# An antibody Fv against a conserved conjugative plasmid protein

The target is a conserved conjugative plasmid protein from Sulfolobus acidocaldarius, and the sequence shown may be just one domain of it.

Target: MELSEVEQRILKALLKKDKMTARELVDASHSSTSVLNPSLEHLIKLGLVNEEREHSFPRRRFVILTESGKEVAQLLVEIERIVEMKKASKSLSSS

Starting Fv: VH: QVQLQESGPELVKPGASVKISCKASGYSFTSSKMSWVKQSNGKSLEWIGIIYPRLGLANYNQKFKGKATLTVDQASSTAYMQLNSLTSEDSAVYYCVRWSIPKGGESYWGQGTTLTVSS VL: DIVLTQSPSSIYASLGERVTLTCKASQDVEIYLNWFQQKPGKSPKTLIYRTSDLADGVPSRFSGGGSGQDYSLTISSLEFEDIGIYYCLQNHSLSLTFGGGTRLEIK

The two are predicted to dock like this:
């Protein structure tokens, strides 16, 4: 299973904000509607995000993380933290 | 179900070293990370450092570099913290804290180890 | 280092009252703000992680919120067992830091 850069940005954005509209995700993922829509379809198929509708007018559609999606998003953050730790260690050894 | 059993209280002389242990059970040791925290009487909590057991990779609070060394033994699911060159300033309660990597912040605290440094 | 400032330093409240504690970070911690409780003579217990996620076994009267630099912990209806010291902790940076604590007492 391989996640694109846009898909990874979507997951991390949703970790920071509980739920988001497609328009908000275009902005947060630094993408376009034409890239976002296939990305969301793929993430839904993987079971990492769901769509929910508001119960009252205007009944907007929101994208939310599933429990698996939260774990994957957090693992992506952890990878970044480990890489940062390795860089800091290498930087200190250069004198 | 998560259990962190720290080693018992230590009374040591200035200048000595001590090695505190934290034996873990009830969770996957290598899918978690372990941090160590100092709590001094009359003072706020201070983070000492964190270690990834599978990688043996540690990161330290700048204040504790040279003072503390974090290690693990994966086979026994035990984390260790060695404190060197002890002074009365090192007298405190020391906690091990397990952090779930997939849960991103869910944590569990050991019972604490009291360290007393006196002549 | 990211400095966490908790206010107030002490709260005196009646049983059943709604209580709110605050934690201000010196820079954006991007939701990585956690709360834990320490009862007298006991080890700390995690209440909230990642701003608002309730830890296992924690009563639903506890809730967390905030973003950026400003975070809060709310107890919707104070119970006697809630006496203790409450600390915030950020795990946004590689160097974790703690707030100074807020002492909660029954009036």
């Amino acid at each position: 299973m391989e996640l694109s850069e846009v898909e990874q940005r979507i997951l991390k954005a949703l970790l920071k904000k509980d739920k988001m509209t497609a328009r908000e995700l275009v902005d947060a993922s630094h993408s376009s509607t034409s890239v976002l829509n296939p990305s969301l379809e793929h993430l839904i198929k993987l079971g990492l995000v769901n769509e929910e509708r508001e119960h009252s007018f205007p009944r907007r559609r929101f994208v939310i993380l599933t429990e698996s999606g939260k774990e994957v998003a957090q693992l992506l953050v952890e990878i970044e933290r480990i890489v940062e730790m390795k860089k800091a260690s290498k930087s200190l050894s250069s004198s | 179900q998560v259990q962190l059993q720290e080693s018992g209280p230590e009374l040591v002389k200035p200048g000595a070293s001590v090695k505190i242990s934290c034996k873990a059970s009830g969770y996957s040791f290598t899918s978690s990370k372990m941090s160590w925290v100092k709590q001094s009487n009359g003072k706020s909590l201070e983070w000492i450092g964190i270690i990834y057991p599978r990688l043996g990779l540690a990161n330290y609070n700048q204040k504790f570099k040279g003072k503390a060394t974090l290690t693990v033994d994966q086979a026994s699911s035990t984390a260790y913290m060695q404190l060197n060159s002890l002074t009365s300033e090192d007298s405190a309660v020391y906690y091990c804290v397990r952090w779930s990597i997939p849960k991103g912040g869910e944590s569990y605290w050991g019972q604490g180890t009291t360290l007393t440094v006196s002549s | 280092d990211i400095v966490l400032t908790q206010s107030p330093s002490s709260i005196y409240a009646s049983l059943g009252e709604r209580v709110t504690l605050t934690c201000k970070a010196s820079q954006d911690v991007e939701i990585y703000l956690n709360w834990f409780q320490q009862k007298p003579g006991k080890s700390p217990k995690t209440l909230i992680y990642r701003t608002s996620d309730l830890a296992d076994g924690v009563p639903s009267r506890f809730s967390g919120g905030g973003s950026g630099q400003d975070y809060s912990l709310t107890i919707s209806s104070l119970e006697f067992e809630d006496i203790g010291i409450y600390y915030c902790l950020q795990n946004h940076s590689l160097s974790l830091t703690f707030g100074g604590g807020t002492r909660l007492e029954i009036k």

The site is mostly helical. It runs from E67 to A88 along one face and includes a neighbouring patch from L14 to K17. Binder residues are labelled heavy or light and numbered sequentially along each chain, not by an antibody scheme; unlabelled residues are the target's. All structures and all shifts in binding described here are computed predictions, unconfirmed by experiment.

At the start, heavy K33 and heavy Y52 meet E78, the second heavy loop covers I82, M85 and K86, and the light chain reaches K16, Q74 and R81. Each mutant is made from, and compared with, the best so far, called the working design.

## Heavy L57→A, heavy G104→N, light N91→V

Heavy L57 lies against M85 and K86, heavy G104 grazes Q74, and light N91 has a backbone hydrogen bond with R81. The mutant underperforms badly in silico and is dropped. It yields no reliable binding pose, so lost leucine packing is only one possible cause.

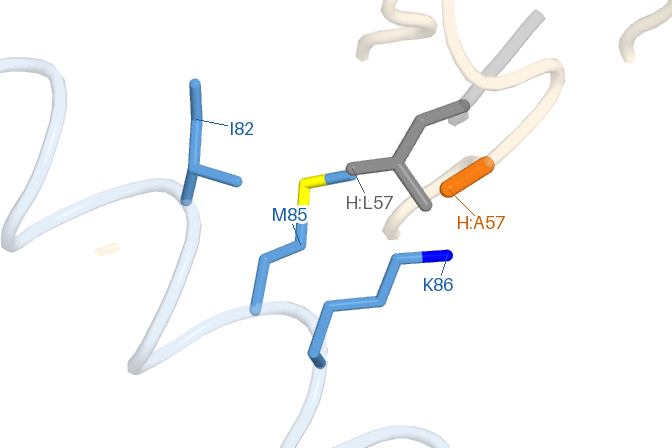
Heavy L57→A near I82, M85 and K86, with the old side chain gray, the new one orange and target residues blue. Here and below, any dashes link polar atoms that lie close in one sampled model; only those that persist from model to model count as bonds in the text.

## Heavy P102→Y, light Y32→F, light L96→F

Heavy P102 touches E71, light Y32 hydrogen-bonds to Q74, and light L96 has no lasting target contact. This mutant outperforms the start in silico and becomes the working design.

Heavy Y102 reaches L75 as well as E71. Light F32 gives up the hydrogen bond and settles against L15, K16 and V77, while light F96 stays off the target. Covering more nonpolar surface probably helps, though the changes share the credit.

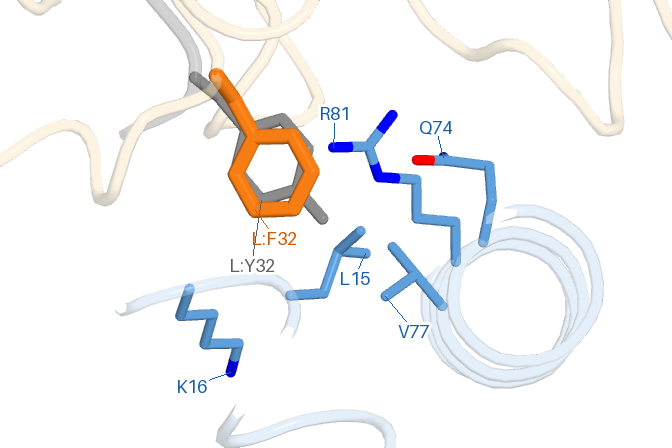
Light Y32→F with L15, K16, Q74 and V77.

## Heavy L55→V, heavy N59→L

Heavy L55 rests on I82 and heavy N59 on M85. In silico, the pair underperforms and is set aside. Heavy L59 still meets M85, but heavy V55 loses I82, and heavy K33 stops packing against E78. Valine may be too short to reach I82.

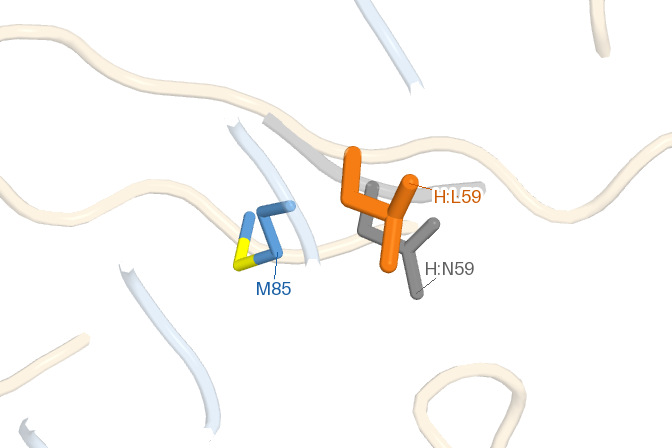
Heavy N59→L beside M85.

## Heavy L55→S, heavy G104→L

Heavy L55 covers I82, while heavy G104 only brushes Q74. The mutant underperforms in silico and is not kept. Heavy L104 gains packing with Q74 and V77 and a backbone hydrogen bond with Q74. However, heavy S55 leaves I82, and light R50 trades its bond to Q74 for the L15 backbone. The gains apparently fail to cover the losses.

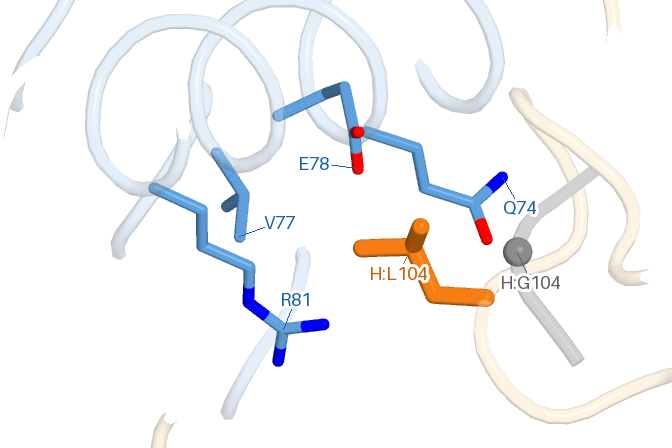
Heavy G104→L near Q74 and V77.

## Heavy I101→P, light L94→F

Heavy I101 sits against E78, and light L94 against R81, E84 and M85. The mutant runs about level in silico, so the working design stands. Heavy P101 only skims Q74, L75 and E78; light F94 keeps E84 and M85 but not R81. These contacts may tolerate some loosening.

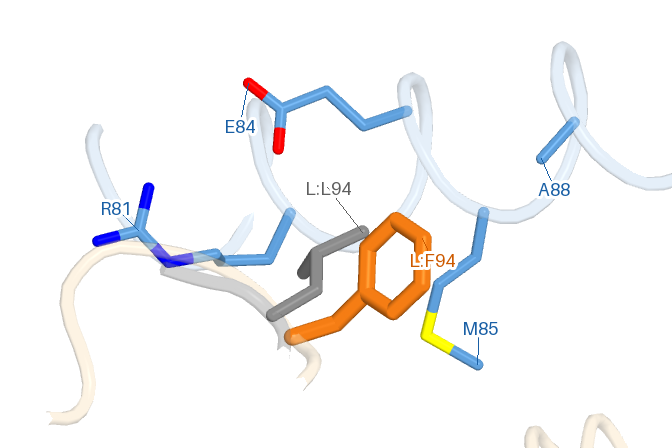
Light L94→F with R81, E84 and M85.

## Heavy Y52→W, light D53→Y

Heavy Y52 hydrogen-bonds to E78 and lies on I82 and M85, while light D53 forms a salt bridge with K70. The result underperforms by a wide margin in silico and is discarded. Heavy W52 packs against E78, I82 and M85 without the hydrogen bond, and light Y53 scarcely reaches K70. Bulk seems a poor substitute for these polar pairings.

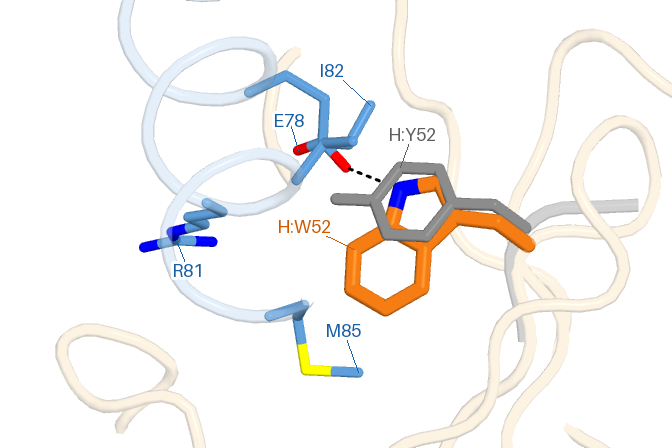
Heavy Y52→W with E78, I82 and M85.

## Light I31→Q, light D53→E

Light I31 touches L15 and K16, and light D53 pairs with K70. Together the changes outperform the working design in silico and are carried forward.

Light Q31 retains K16. Light E53 keeps the salt bridge and adds packing against K70, despite approaching the like-charged E67. Light R50 releases Q74 and sits close to K70. Glutamate's extra reach may help, as may a polar residue beside K16, but neither is tested alone.

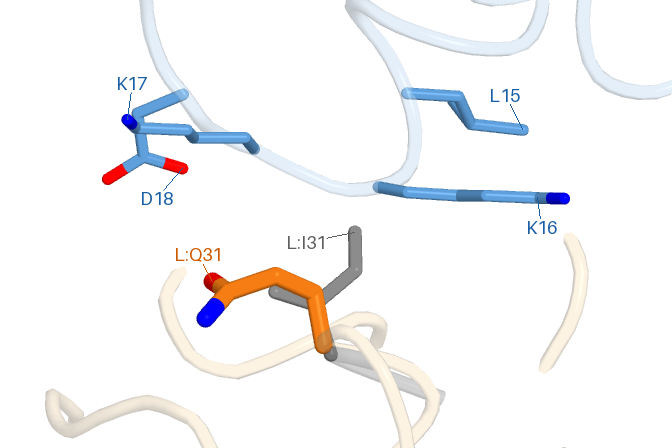
Light I31→Q near L15 and K16.

## Heavy G104→A, light Q31→F, light F32→W

Heavy G104 skims Q74, light Q31 meets K16, and light F32 covers L15 and V77. This combination underperforms in silico and is left behind. Both new rings keep their predecessors' partners, and heavy A104 adds a backbone hydrogen bond with Q74, so the contacts do not explain the decline.

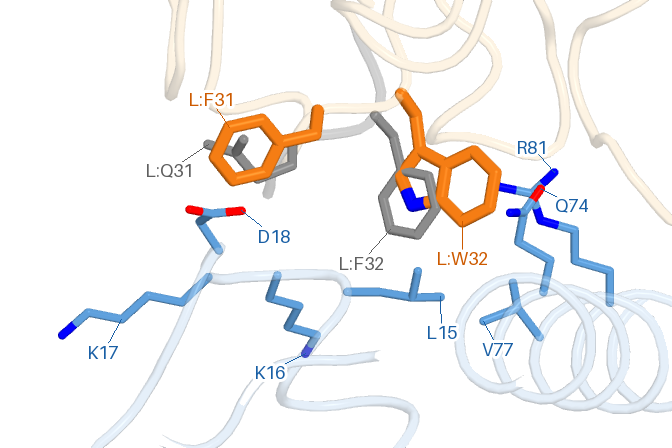
Light F32→W and light Q31→F with L15, K16 and V77.

## Heavy K33→Y, light R50→Y, light L94→Y

Heavy K33 forms a salt bridge with E78, close to R81. Light R50 lies on L15 near K70, and light L94 spans R81, E84 and M85. In silico the mutant underperforms severely and is rejected. No dependable pose emerges. Removing the charge that pairs with E78 is a plausible cause, though not an isolated one.

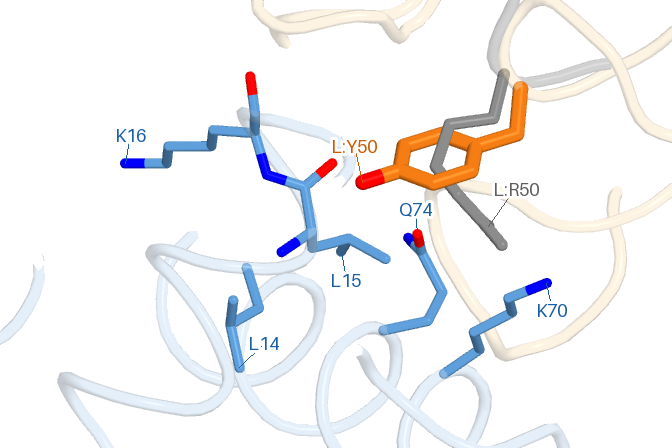
Light R50→Y, laid onto the earlier design's pose, near L15, K70 and Q74.

## Heavy N59→Y, heavy E106→L

Heavy N59 touches M85, and heavy E106 has no persistent target contact. The mutant outperforms in silico and takes over as the working design.

Heavy Y59 stays on M85, heavy I50 joins it there, and light F32 regains K16. An aromatic ring suits methionine's flexible, sulfur-bearing side chain, so better enclosure of M85 is a reasonable inference. Heavy L106 remains off the target but could contribute indirectly.

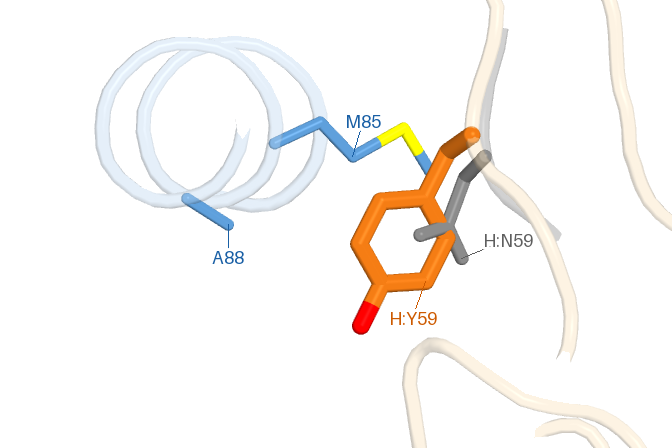
Heavy N59→Y with M85 and A88.

## Light Q31→V, light R50→F

Light Q31 rests on K16. Light R50 packs against L15 and hydrogen-bonds to its backbone. These changes underperform sharply in silico and are not retained. Light V31 keeps K16, but light F32 loses it, and light F50 moves to Q74. Phenylalanine's side chain cannot donate a hydrogen bond, which likely weakens the hold on L15.

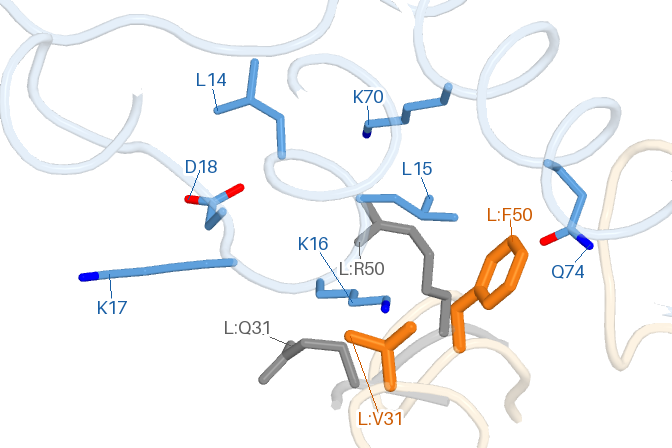
Light R50→F and light Q31→V near L15, K16 and Q74.

## Heavy G104→S, light R50→K, light E53→L

Heavy G104 grazes Q74, light R50 holds L15, and light E53 pairs with K70. The mutant underperforms in silico, leaving the working design in place. Heavy S104 touches Q74, and light K50 preserves both the L15 packing and the hydrogen bond. Light L53 leaves the target, however, and light Q31 and light F32 lose K16. The missing salt bridge probably contributes.

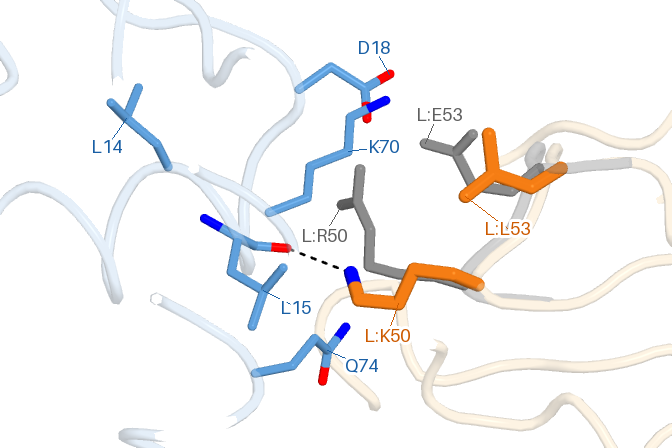
Light R50→K and light E53→L near L15 and K70.

## Heavy L55→V, light F32→Y

Heavy L55 contacts I82, and light F32 contacts L15, K16 and V77. The pair underperforms greatly in silico and is dropped. There is no trustworthy pose to inspect. Each incoming residue has appeared in an earlier modelled complex, so disturbing both ends of the interface together may be the problem.

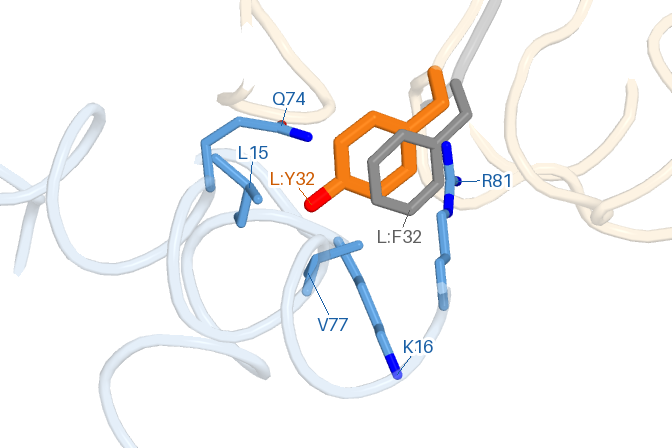
Light F32→Y, laid onto the earlier design's pose, with L15, K16 and V77.

## Heavy L55→T, heavy G104→L

Heavy L55 sits on I82, with heavy G104 at the edge of Q74. In silico this mutant underperforms, and it is not adopted. Heavy L104 again engages Q74 and V77, but heavy T55 misses I82, heavy L57 loses M85 and light F32 loses K16. As with valine and serine, a shorter residue at heavy 55 appears unable to replace leucine.

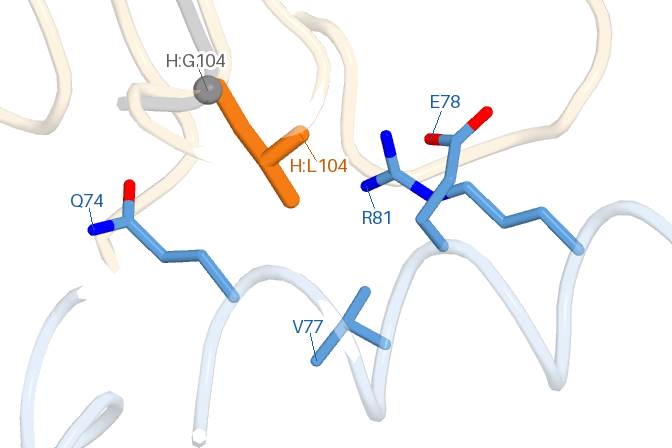
Heavy G104→L beside Q74 and V77.

## Heavy Y52→L, heavy L57→H, light L94→Y

Heavy Y52 engages E78, I82 and M85, heavy L57 covers M85 and K86, and light L94 touches R81, E84 and M85. The mutant underperforms markedly in silico and is discarded.

New hydrogen bonds link heavy H57 to K86 and light Y94 to E78. Yet heavy L52 keeps only I82, heavy L55 loses it, and heavy I50, L52 and H57 all miss M85. The new bonds seemingly cannot repay the broken hydrophobic cluster.

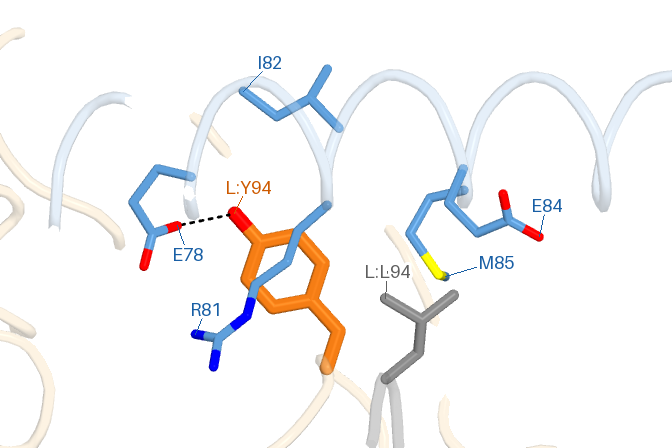
Light L94→Y with E78, R81 and M85.

## Heavy Y52→H, heavy L57→Y

Heavy Y52 hydrogen-bonds to E78 and covers I82 and M85; heavy L57 lies across M85 and K86. A large deficit follows: the mutant underperforms in silico and is set aside. Heavy H52 retains only I82 and heavy Y57 only K86, while heavy I50 also leaves M85. Losing the E78 bond and uncovering M85 probably both count.

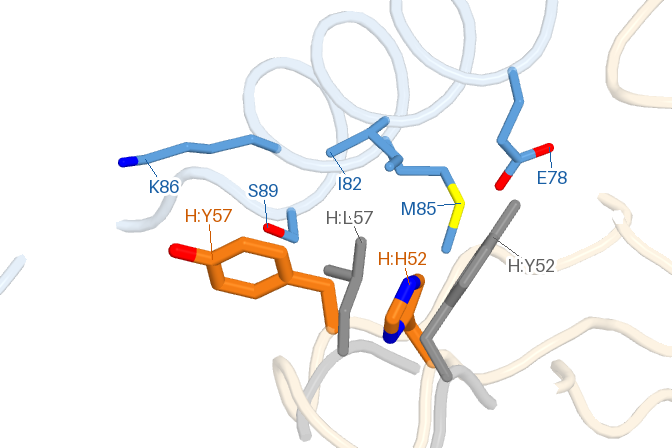
Heavy Y52→H and heavy L57→Y with E78, I82, M85 and K86.

## Heavy Y52→F, heavy Y59→F, heavy I101→V

Heavy Y52 offers its hydroxyl to E78, heavy Y59 rests on M85, and heavy I101 skims Q74, L75 and E78. Conservative as they are, the changes underperform drastically in silico and are rejected. No pose is credible. The missing bond to E78 is a suspect, since every other replacement of heavy Y52 also loses it.

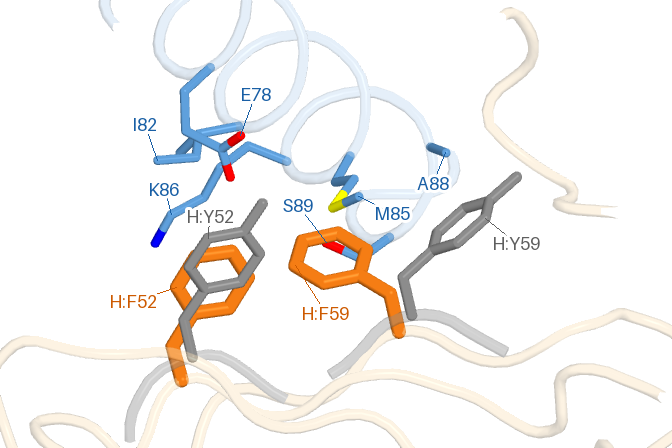
Heavy Y52→F and heavy Y59→F, laid onto the earlier design's pose, near E78, I82 and M85.

## Light E30→Y, light Q31→D

Light E30 and light Q31 both lie against K16. The mutant underperforms in silico and is not kept. Light Y30 maintains that contact, but light D31 only brushes L15 through D18, and light F32 loses V77. The shorter aspartate may fit less well, and an acid near D18 could be unfavorable.

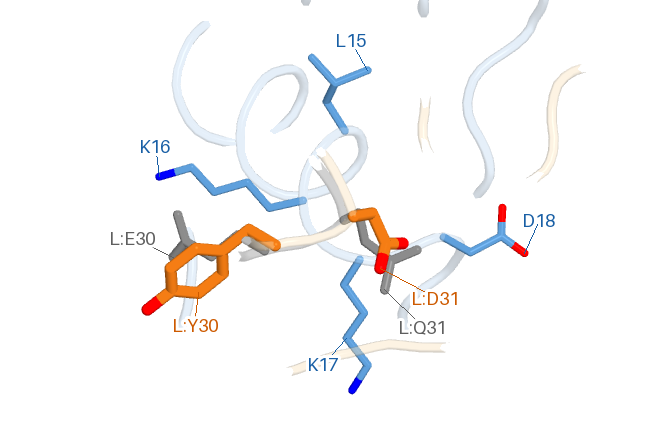
Light Q31→D and light E30→Y with L15, K16, K17 and D18.

## The resulting design

The best design overall carries heavy N59→Y, P102→Y and E106→L, with light I31→Q, Y32→F, D53→E and L96→F. It far outperforms the start in silico, and its interface is modelled with confidence.

Final Fv: VH: QVQLQESGPELVKPGASVKISCKASGYSFTSSKMSWVKQSNGKSLEWIGIIYPRLGLAYYNQKFKGKATLTVDQASSTAYMQLNSLTSEDSAVYYCVRWSIYKGGLSYWGQGTTLTVSS VL: DIVLTQSPSSIYASLGERVTLTCKASQDVEQFLNWFQQKPGKSPKTLIYRTSELADGVPSRFSGGGSGQDYSLTISSLEFEDIGIYYCLQNHSLSFTFGGGTRLEIK

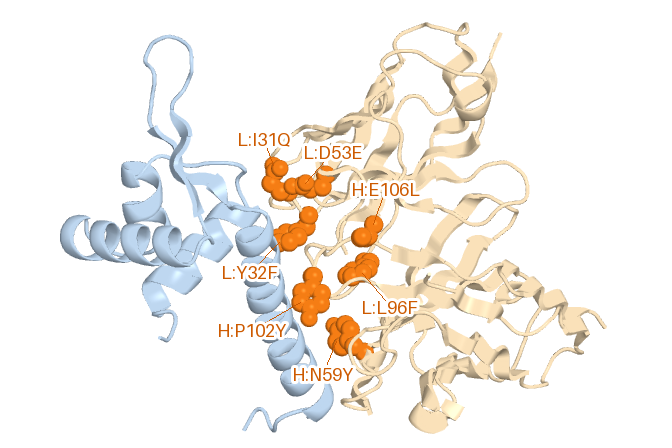
The final complex, with the target pale blue, the binder pale orange and side chains that differ from the start as orange spheres.

## What this target wants from a binder

Because changes come in groups, single-position preferences remain inferences. Around E78, I82 and M85, the predictions favor a hydrophobic cluster with polar anchors. Heavy K33 supplies a positive charge for E78, and heavy Y52 supplies both a hydroxyl and a ring. Leucines at heavy 55 and 57 cover I82 and M85, with heavy I50, heavy Y59 and light L94 also surrounding the methionine.

Across the rest of the site, they favor tyrosine at heavy 102 for E71 and L75, and phenylalanine at light 32 for L15, K16 and V77. Light Q31 lies beside K16, a long hydrogen-bond donor such as light R50 holds the L15 backbone, and an acid at light 53, glutamate in the best design, pairs with K70.

The predictions argue against replacing heavy Y52 or L57, shortening heavy L55, placing a ring at light 50 or removing the acid at light 53. Every mutant that gives heavy G104 a side chain also underperforms in silico, even when it gains contacts. Added bulk is favored only where these anchors survive.